# Fitting a nanobody to a helix and a strand

How can a binder cover nonpolar side chains, satisfy a strand's backbone and accommodate nearby charges all at once? That is the problem posed by this site on an endonuclease domain-containing protein from Pseudomonadota. Every structure and effect described here is predicted, and none comes from a binding measurement.

Target sequence: MRSNPTEAERKLWMLLRGKRLGGFKFKRQQPITPYIIDFVCFEYRLIVEVDGSQHADNAYDTKRDDWLKSQGFKILRLWNNDIMNDEEGVLAAIMVALEVDKAASSRLID

Starting nanobody: QVQLVESGGGLVQPGRSLRLSCAASGYSISLLKMAWYRQAPGKQRELVASINSKNITDYADSVKGRFTISRDNGKNTVYLQMNSLKPEDTAVYYCNVRALDYWGQGTQVTVSS

In silico complex, binder last:
């Protein structure tokens, strides 16, 4: 069980939980078989991954990402130092990612 | 939706300068961490420079002192001033929101005599 979140993961969850960011609902540690996802907003098919030492060149992550994208998800990768040191930029990036997917959603705004 | 369009690339001789532009549309970049990346043929894409919403910048060692990243939030645009260009700087240059996995066409920079 991935039950030992890093400080960055705890901080991000505190910012996302309870629809705190723009009213969007995120869940954490969600299975999208065969993978377990750090954070996901299912309504807008946005996955947010916290990556402490990863860079965009990880071949394993490429295969995983391609599969998740084929299932209709968008993936946003946030690094620990950005979460800890640039909270404003991290939240803005999440909001941009959510708004980019609005046209693909079947939901209407009241 | 967010679109990022890179421009300003070209063929130049070593020692010359180019200024790349990255125009964003569909969303304001004012709060975002923006970055320039480059990819030479047969190599991995590498981070060149980044700038956050407070204008704190970071540079790859290979370009430090020669390249300058800047932003103009009023024009929703990010720039990369590239001075003292070397053949090793030859690559396709990409602008990106630091955290998103979306890439445009990029702009080609070729430095050769």
């Amino acid at each position: 069980m991935r039950s030992n979140p890093t400080e960055a993961e705890r901080k991000l969850w505190m910012l996302l939980r309870g629809k705190r960011l723009g009213g969007f609902k995120f869940k954490r540690q969600q299975p999208i078989t065969p993978y377990i996802i750090d954070f996901v907003c299912f309504e807008y098919r946005l996955i947010v991954e916290v990556d402490g030492s990863q860079h965009a060149d990880n071949a394993y992550d490429t295969k995983r990402d391609d599969w998740l994208k084929s299932q209709g998800f968008k993936i946003l990768r946030l690094w620990n130092n950005d979460i800890m040191n640039d909270e404003e930029g991290v939240l803005a990036a999440i909001m941009v990612a959510l708004e980019v997917d609005k046209a693909a959603s079947s939901r209407l705004i009241d | 939706q967010v679109q990022l369009v890179e421009s300003g690339g070209g063929l130049v001789q070593p020692g010359r300068s180019l200024r790349l532009s990255c125009a964003a549309s569909g969303y304001s970049i004012s709060l975002l961490k923006m970055a320039w990346y480059r990819q030479a043929p047969g190599k991995q894409r590498e981070l060149v420079a980044s700038i956050n919403s407070k204008n704190i910048t970071d540079y790859a060692d290979s370009v430090k002192g020669r390249f300058t990243i800047s932003r103009d939030n009023g024009k929703n645009t990010v720039y990369l001033q590239m001075n003292s260009l070397k053949p090793e700087d030859t690559a396709v240059y990409y602008c990106n929101v630091r955290a998103l996995d979306y890439w445009g066409q990029g702009t080609q920079v070729t430095v050769s005599s």

Numbering runs sequentially along each chain, not by an antibody scheme. Mutations are always in the binder, and target residues are marked as such. Each mutant is built on the current lead, initially the starting nanobody, and compared with it.

## The charged rim and CDR1

Problem: Evaluate K33R+D101N: is the predicted binder better, worse or equivalent?

Solution: Equivalent, so the current lead stays. R33 keeps the lysine's salt bridge to target D82 and also touches target W79. Uncharged N101 gives up the bridge to target K69. The pose shifts and CDR2 gains hydrogen bonds, so gains and losses may cancel.

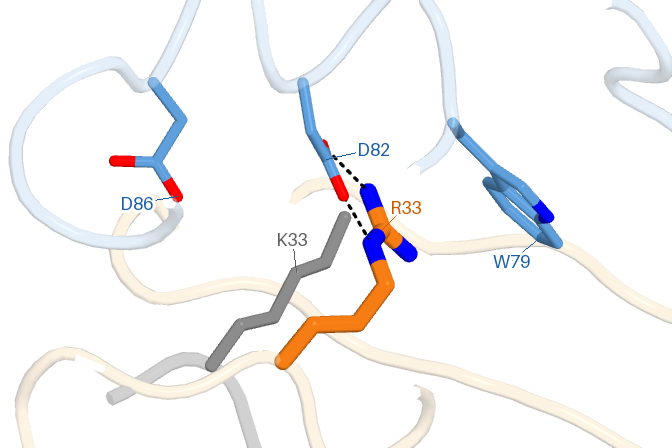
K33R near target W79, D82 and D86, with the old side chain gray, the new one orange and target residues blue. These views use one predicted model apiece and draw its polar contacts as dashes; the text follows the consensus of the predictions, so the two can differ.

Problem: Is any binding benefit expected from L31Y+K33H?

Solution: None. The pair is a liability and is dropped. L31 lies against target E88 and A92, while K33 pairs with target D82. The mutant has no reliable pose, though a shorter, mostly neutral histidine would probably struggle to keep that salt bridge.

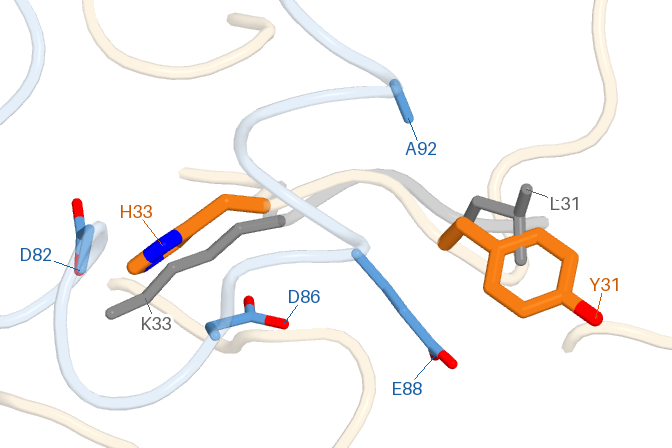
L31Y+K33H beside target D82, E88 and A92.

Problem: Assess whether L32Y+Y102K damages predicted binding.

Solution: It does; binding suffers. L32 rests on target A92 and A93, and Y102 both hydrogen-bonds to and lies along target K74. No trustworthy pose emerges. Tyrosine may crowd the helix, or the new lysine may repel target K74.

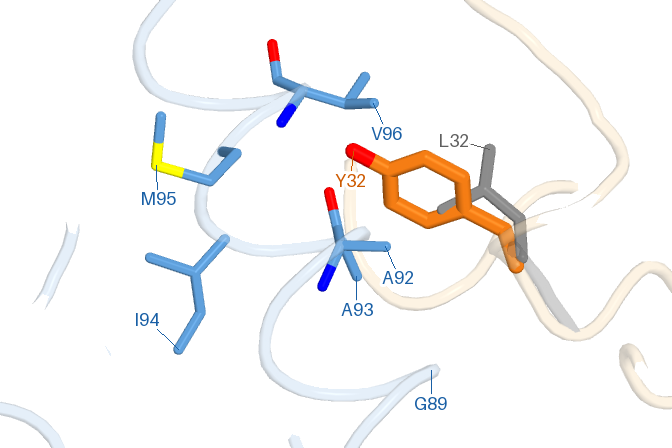
L32Y laid onto the earlier pose, near target A92, A93 and V96.

Problem: Does L32I+D101Y enhance modelled binding?

Solution: No, it reduces binding, and the pose becomes uncertain. Isoleucine keeps position 32 nonpolar, whereas tyrosine removes the charge that pairs with target K69. That lost bridge is a plausible cause, but neither mutation is tested alone.

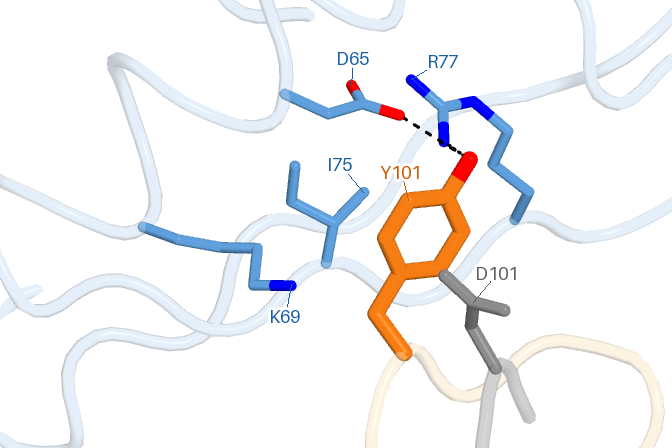
D101Y near target D65, K69 and I75.

## The helix face and the neighboring strand

Problem: Is Y27K+A99W predicted to be deleterious?

Solution: No, it is neutral, and the current lead is unchanged. Position 27 trades packing on target V96 and E99 for a salt bridge to the latter. W99 spreads over target L76, R77, L78 and D82, hydrogen-bonding to D82, but lacks alanine's backbone hydrogen bond to target R77. More contact brings no net gain.

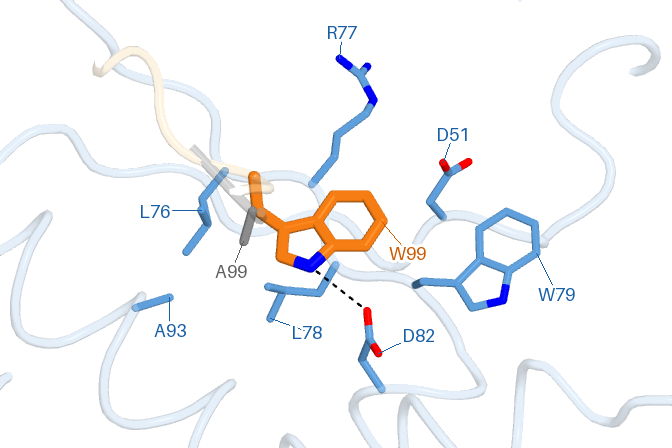
A99W among target L76, R77, L78 and D82.

Problem: What is the predicted verdict on L32H?

Solution: Strongly detrimental, with no dependable pose. This lone mutation puts a polar ring where leucine covers target A92 and A93. Alanine methyl groups offer no hydrogen-bond partners, which suggests that this patch needs a nonpolar side chain.

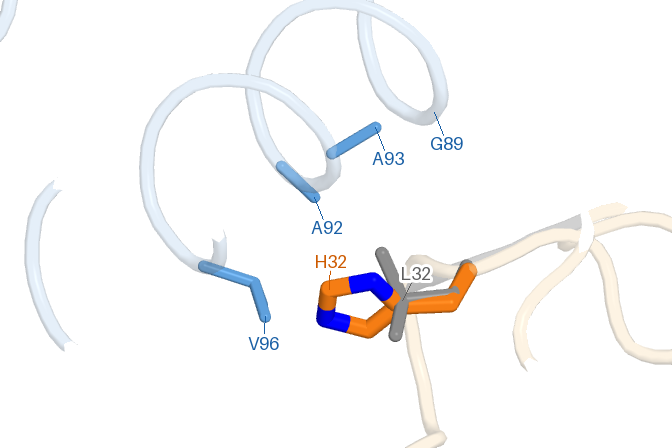
L32H facing target A92, A93 and V96.

Problem: Evaluate L32N+S53L: is binding expected to be better, worse or equivalent?

Solution: Far worse, again without a credible pose. Asparagine is close to leucine in size but polar, so this fits the same reading of the alanine patch. S53 only grazes target D86 and E88, yet a greasy replacement beside those acids could share the blame.

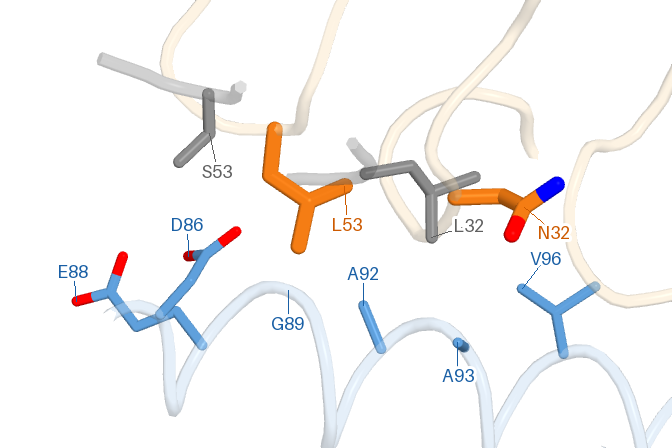
L32N+S53L with target D86, E88, A92 and A93.

## CDR3 around target W79

Problem: Does Y27N+R98F offer any binding benefit?

Solution: Yes, a predicted benefit, and it becomes the current lead. F98 contacts target W79 as arginine did, and binder L47 now joins it. N27 merely brushes target V96, and binder L31 and L32 lose some helix contact. An aromatic partner for the tryptophan may outweigh those losses, although the two mutations are not separated.

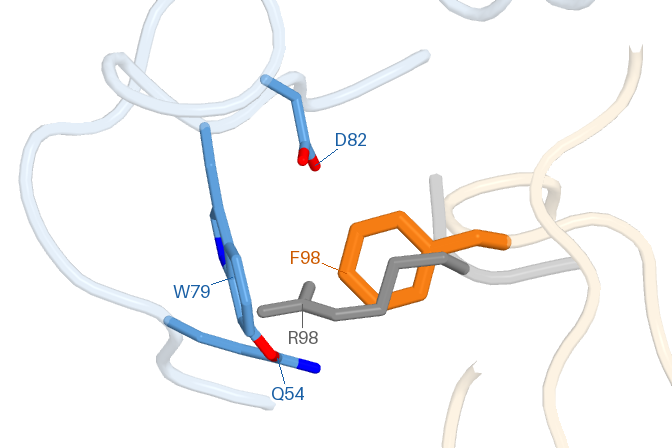
R98F beside target Q54, W79 and D82.

Problem: Assess whether A99L damages modelled binding.

Solution: It doesn't; binding improves greatly, making this the current lead. In the preceding design, A99 hardly reaches the target strand. L99 packs against target R77 and W79 and makes a backbone hydrogen bond to R77. The pose shifts, costing binder K33 and L47 some packing but bringing binder V2 onto target E99 and V100. Leucine seems to seat CDR3 against the strand.

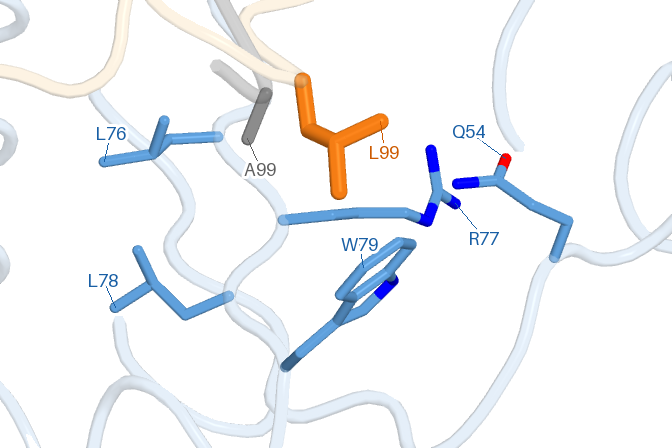
A99L next to target L76, R77 and W79.

Problem: Is F98R+Y102F expected to enhance binding?

Solution: No, it reduces binding sharply and is discarded. R98 still touches target W79. Y102 lies against target K74, V100, D101 and K102, whereas F102 contacts target V96 instead. The binder moves, and its V2 loses hold of target E99 and V100. The missing hydroxyl, the restored charge or both could be responsible.

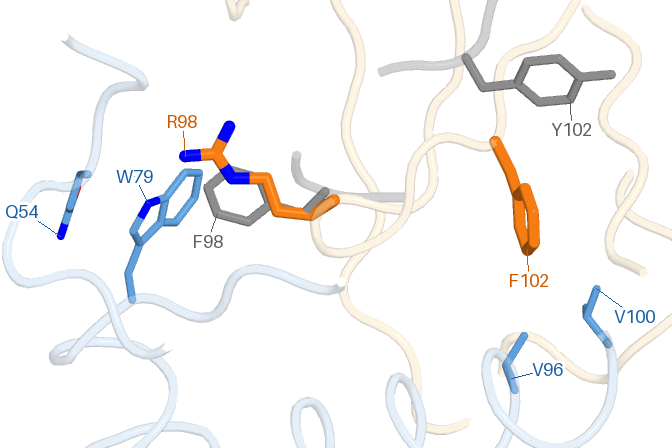
F98R+Y102F near target W79, V96 and V100, with the old binder laid onto the new pose.

Problem: Is L99F deleterious to predicted binding?

Solution: Yes, deleterious, so leucine stays. F99 reaches target L78, W79 and D82 but loses the backbone hydrogen bond to target R77. The shifted pose adds CDR2 contacts with target D86 while pulling binder V2 from its partners. The rigid ring apparently fits less well than branched leucine.

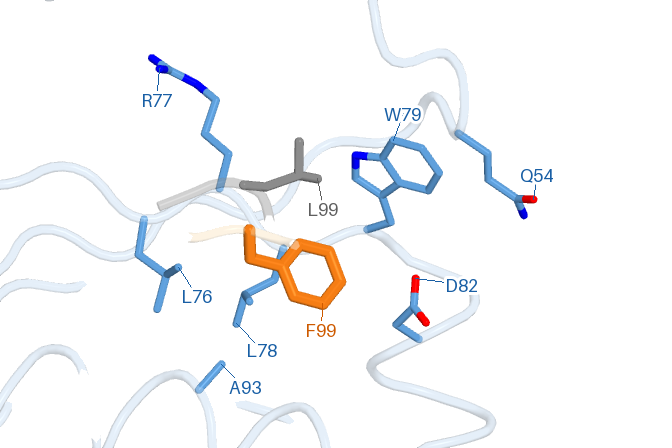
L99F among target R77, L78, W79 and D82.

## CDR1, CDR2 and the flank of CDR3

Problem: What verdict do the predictions give on N27Y+L32I?

Solution: Beneficial, and both mutations enter the current lead. N27 touches only target V96, while the restored tyrosine covers target A92, M95 and V96. I32 keeps leucine's partners, target A92, A93 and V96. Binder V97 gains helix contact as binder L31 loses some. Broader nonpolar coverage is a likely explanation, but neither mutation earns sole credit.

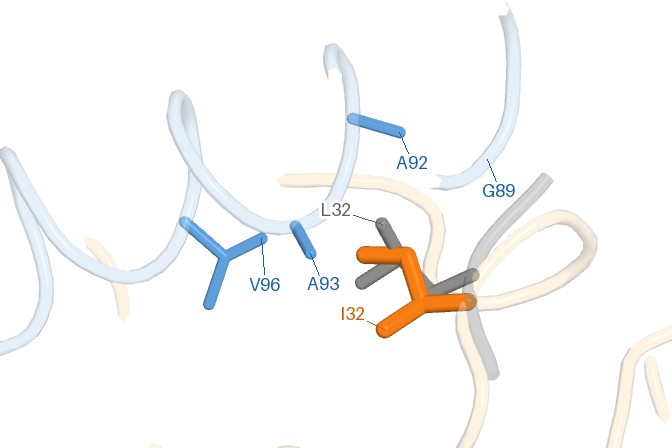
L32I against target A92, A93 and V96.

Problem: Evaluate I56S: better, worse or equivalent in the model?

Solution: Equivalent, and it is not kept. Neither side chain makes lasting contact with the target, which probably explains the indifference. A new hydrogen bond from binder N96 to target K102 brings no clear advantage.

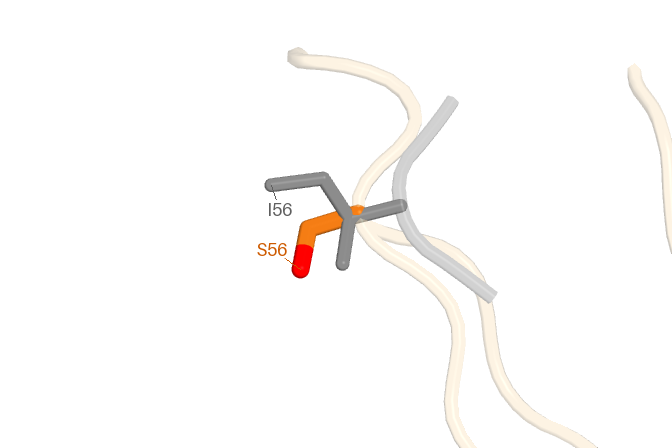
I56S, with no target residue close enough to be drawn.

Problem: Is any binding benefit predicted from I32L+L100M?

Solution: None. It is a serious liability. Position 32 keeps its partners, and M100 retains target L76 and A97 while adding target V96. Those contacts alone do not explain the drop. However, the pose shifts, and binder Y27, V97 and D101 lose packing on target M95, V96 and I75 respectively, suggesting that shape matters even among nonpolar residues.

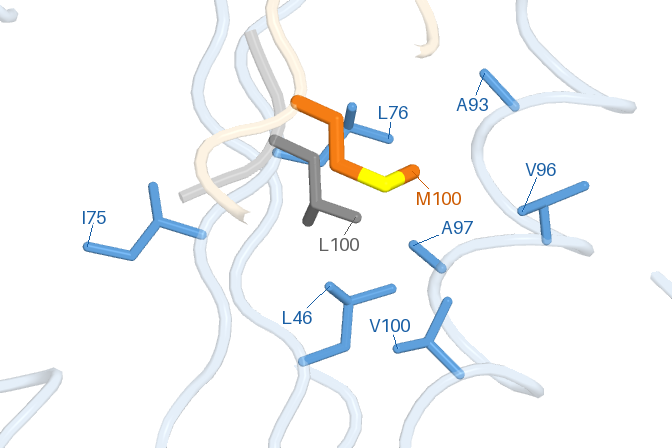
L100M near target L76, V96 and A97.

Problem: Assess whether L100W+D101Y damages computed binding.

Solution: It does; binding suffers badly. W100 abandons target L76 and A97 and scarcely reaches target I75. D101, despite sitting near the like charge of target D65, supplies a salt bridge to target K69 and a backbone hydrogen bond to target I75. Y101 loses both and rests on target K74. Helix contacts also thin as the pose moves, so the two rings may be too bulky here.

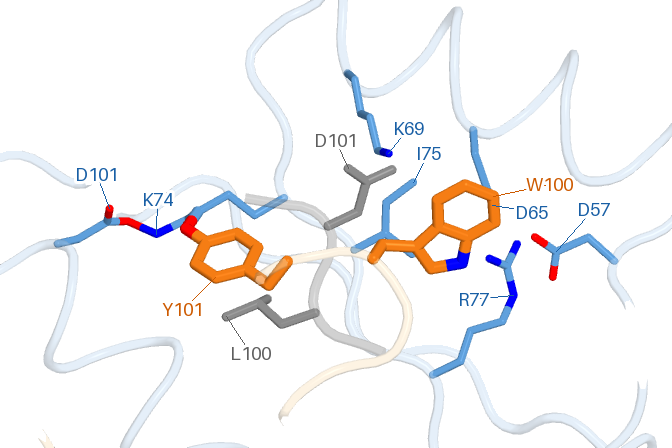
L100W+D101Y near target D65, K69, K74 and I75.

Problem: Does K33P+L99F enhance predicted binding?

Solution: No, it reduces binding greatly, and the current lead stands. K33 by now only skims target W79 and D82, and P33 barely meets target G89. This time F99 preserves leucine's contacts, including the backbone bond to target R77, so the contacts leave the loss unexplained. Proline may strain CDR1, and L99F is already unfavorable alone.

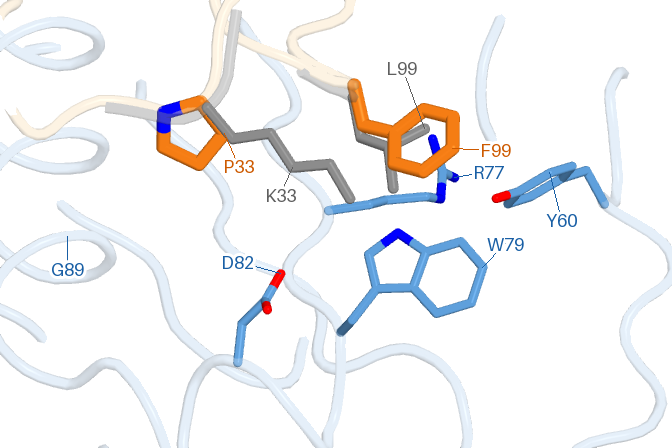
K33P+L99F with target R77, W79, D82 and G89.

## The interface as a whole

The best design carries L32I+R98F+A99L, with position 27 back to tyrosine. It is predicted to bind far better than the starting nanobody, and its modelled interface is confident.

Final nanobody: QVQLVESGGGLVQPGRSLRLSCAASGYSISLIKMAWYRQAPGKQRELVASINSKNITDYADSVKGRFTISRDNGKNTVYLQMNSLKPEDTAVYYCNVFLLDYWGQGTQVTVSS

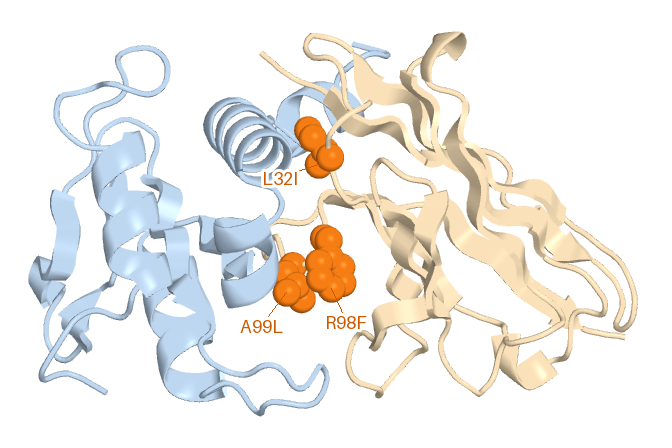
The final complex, with the target pale blue, the binder pale orange and side chains that differ from the start as orange spheres.

What does this target want? Along the helix bearing target A92, A93, M95 and V96, the predictions favor nonpolar cover: tyrosine at binder 27 and a branched aliphatic residue at 32, supported by binder V97. Binder V2 and L4 extend that cover to target V100.

Along the strand, they favor phenylalanine at binder 98 against target W79, and leucine at 99, the best-supported single gain, with its backbone bonded to target R77. Binder L100 spans target L76 and A97, binder D101 pairs with target K69 and bonds to the backbone of target I75, and binder Y102 lies beside target K74.

The predictions argue against polar side chains at binder 32 and phenylalanine at 99. On weaker evidence from paired mutations, they also discourage proline at 33, methionine or tryptophan at 100, tyrosine at 101 and replacing the tyrosine at 102.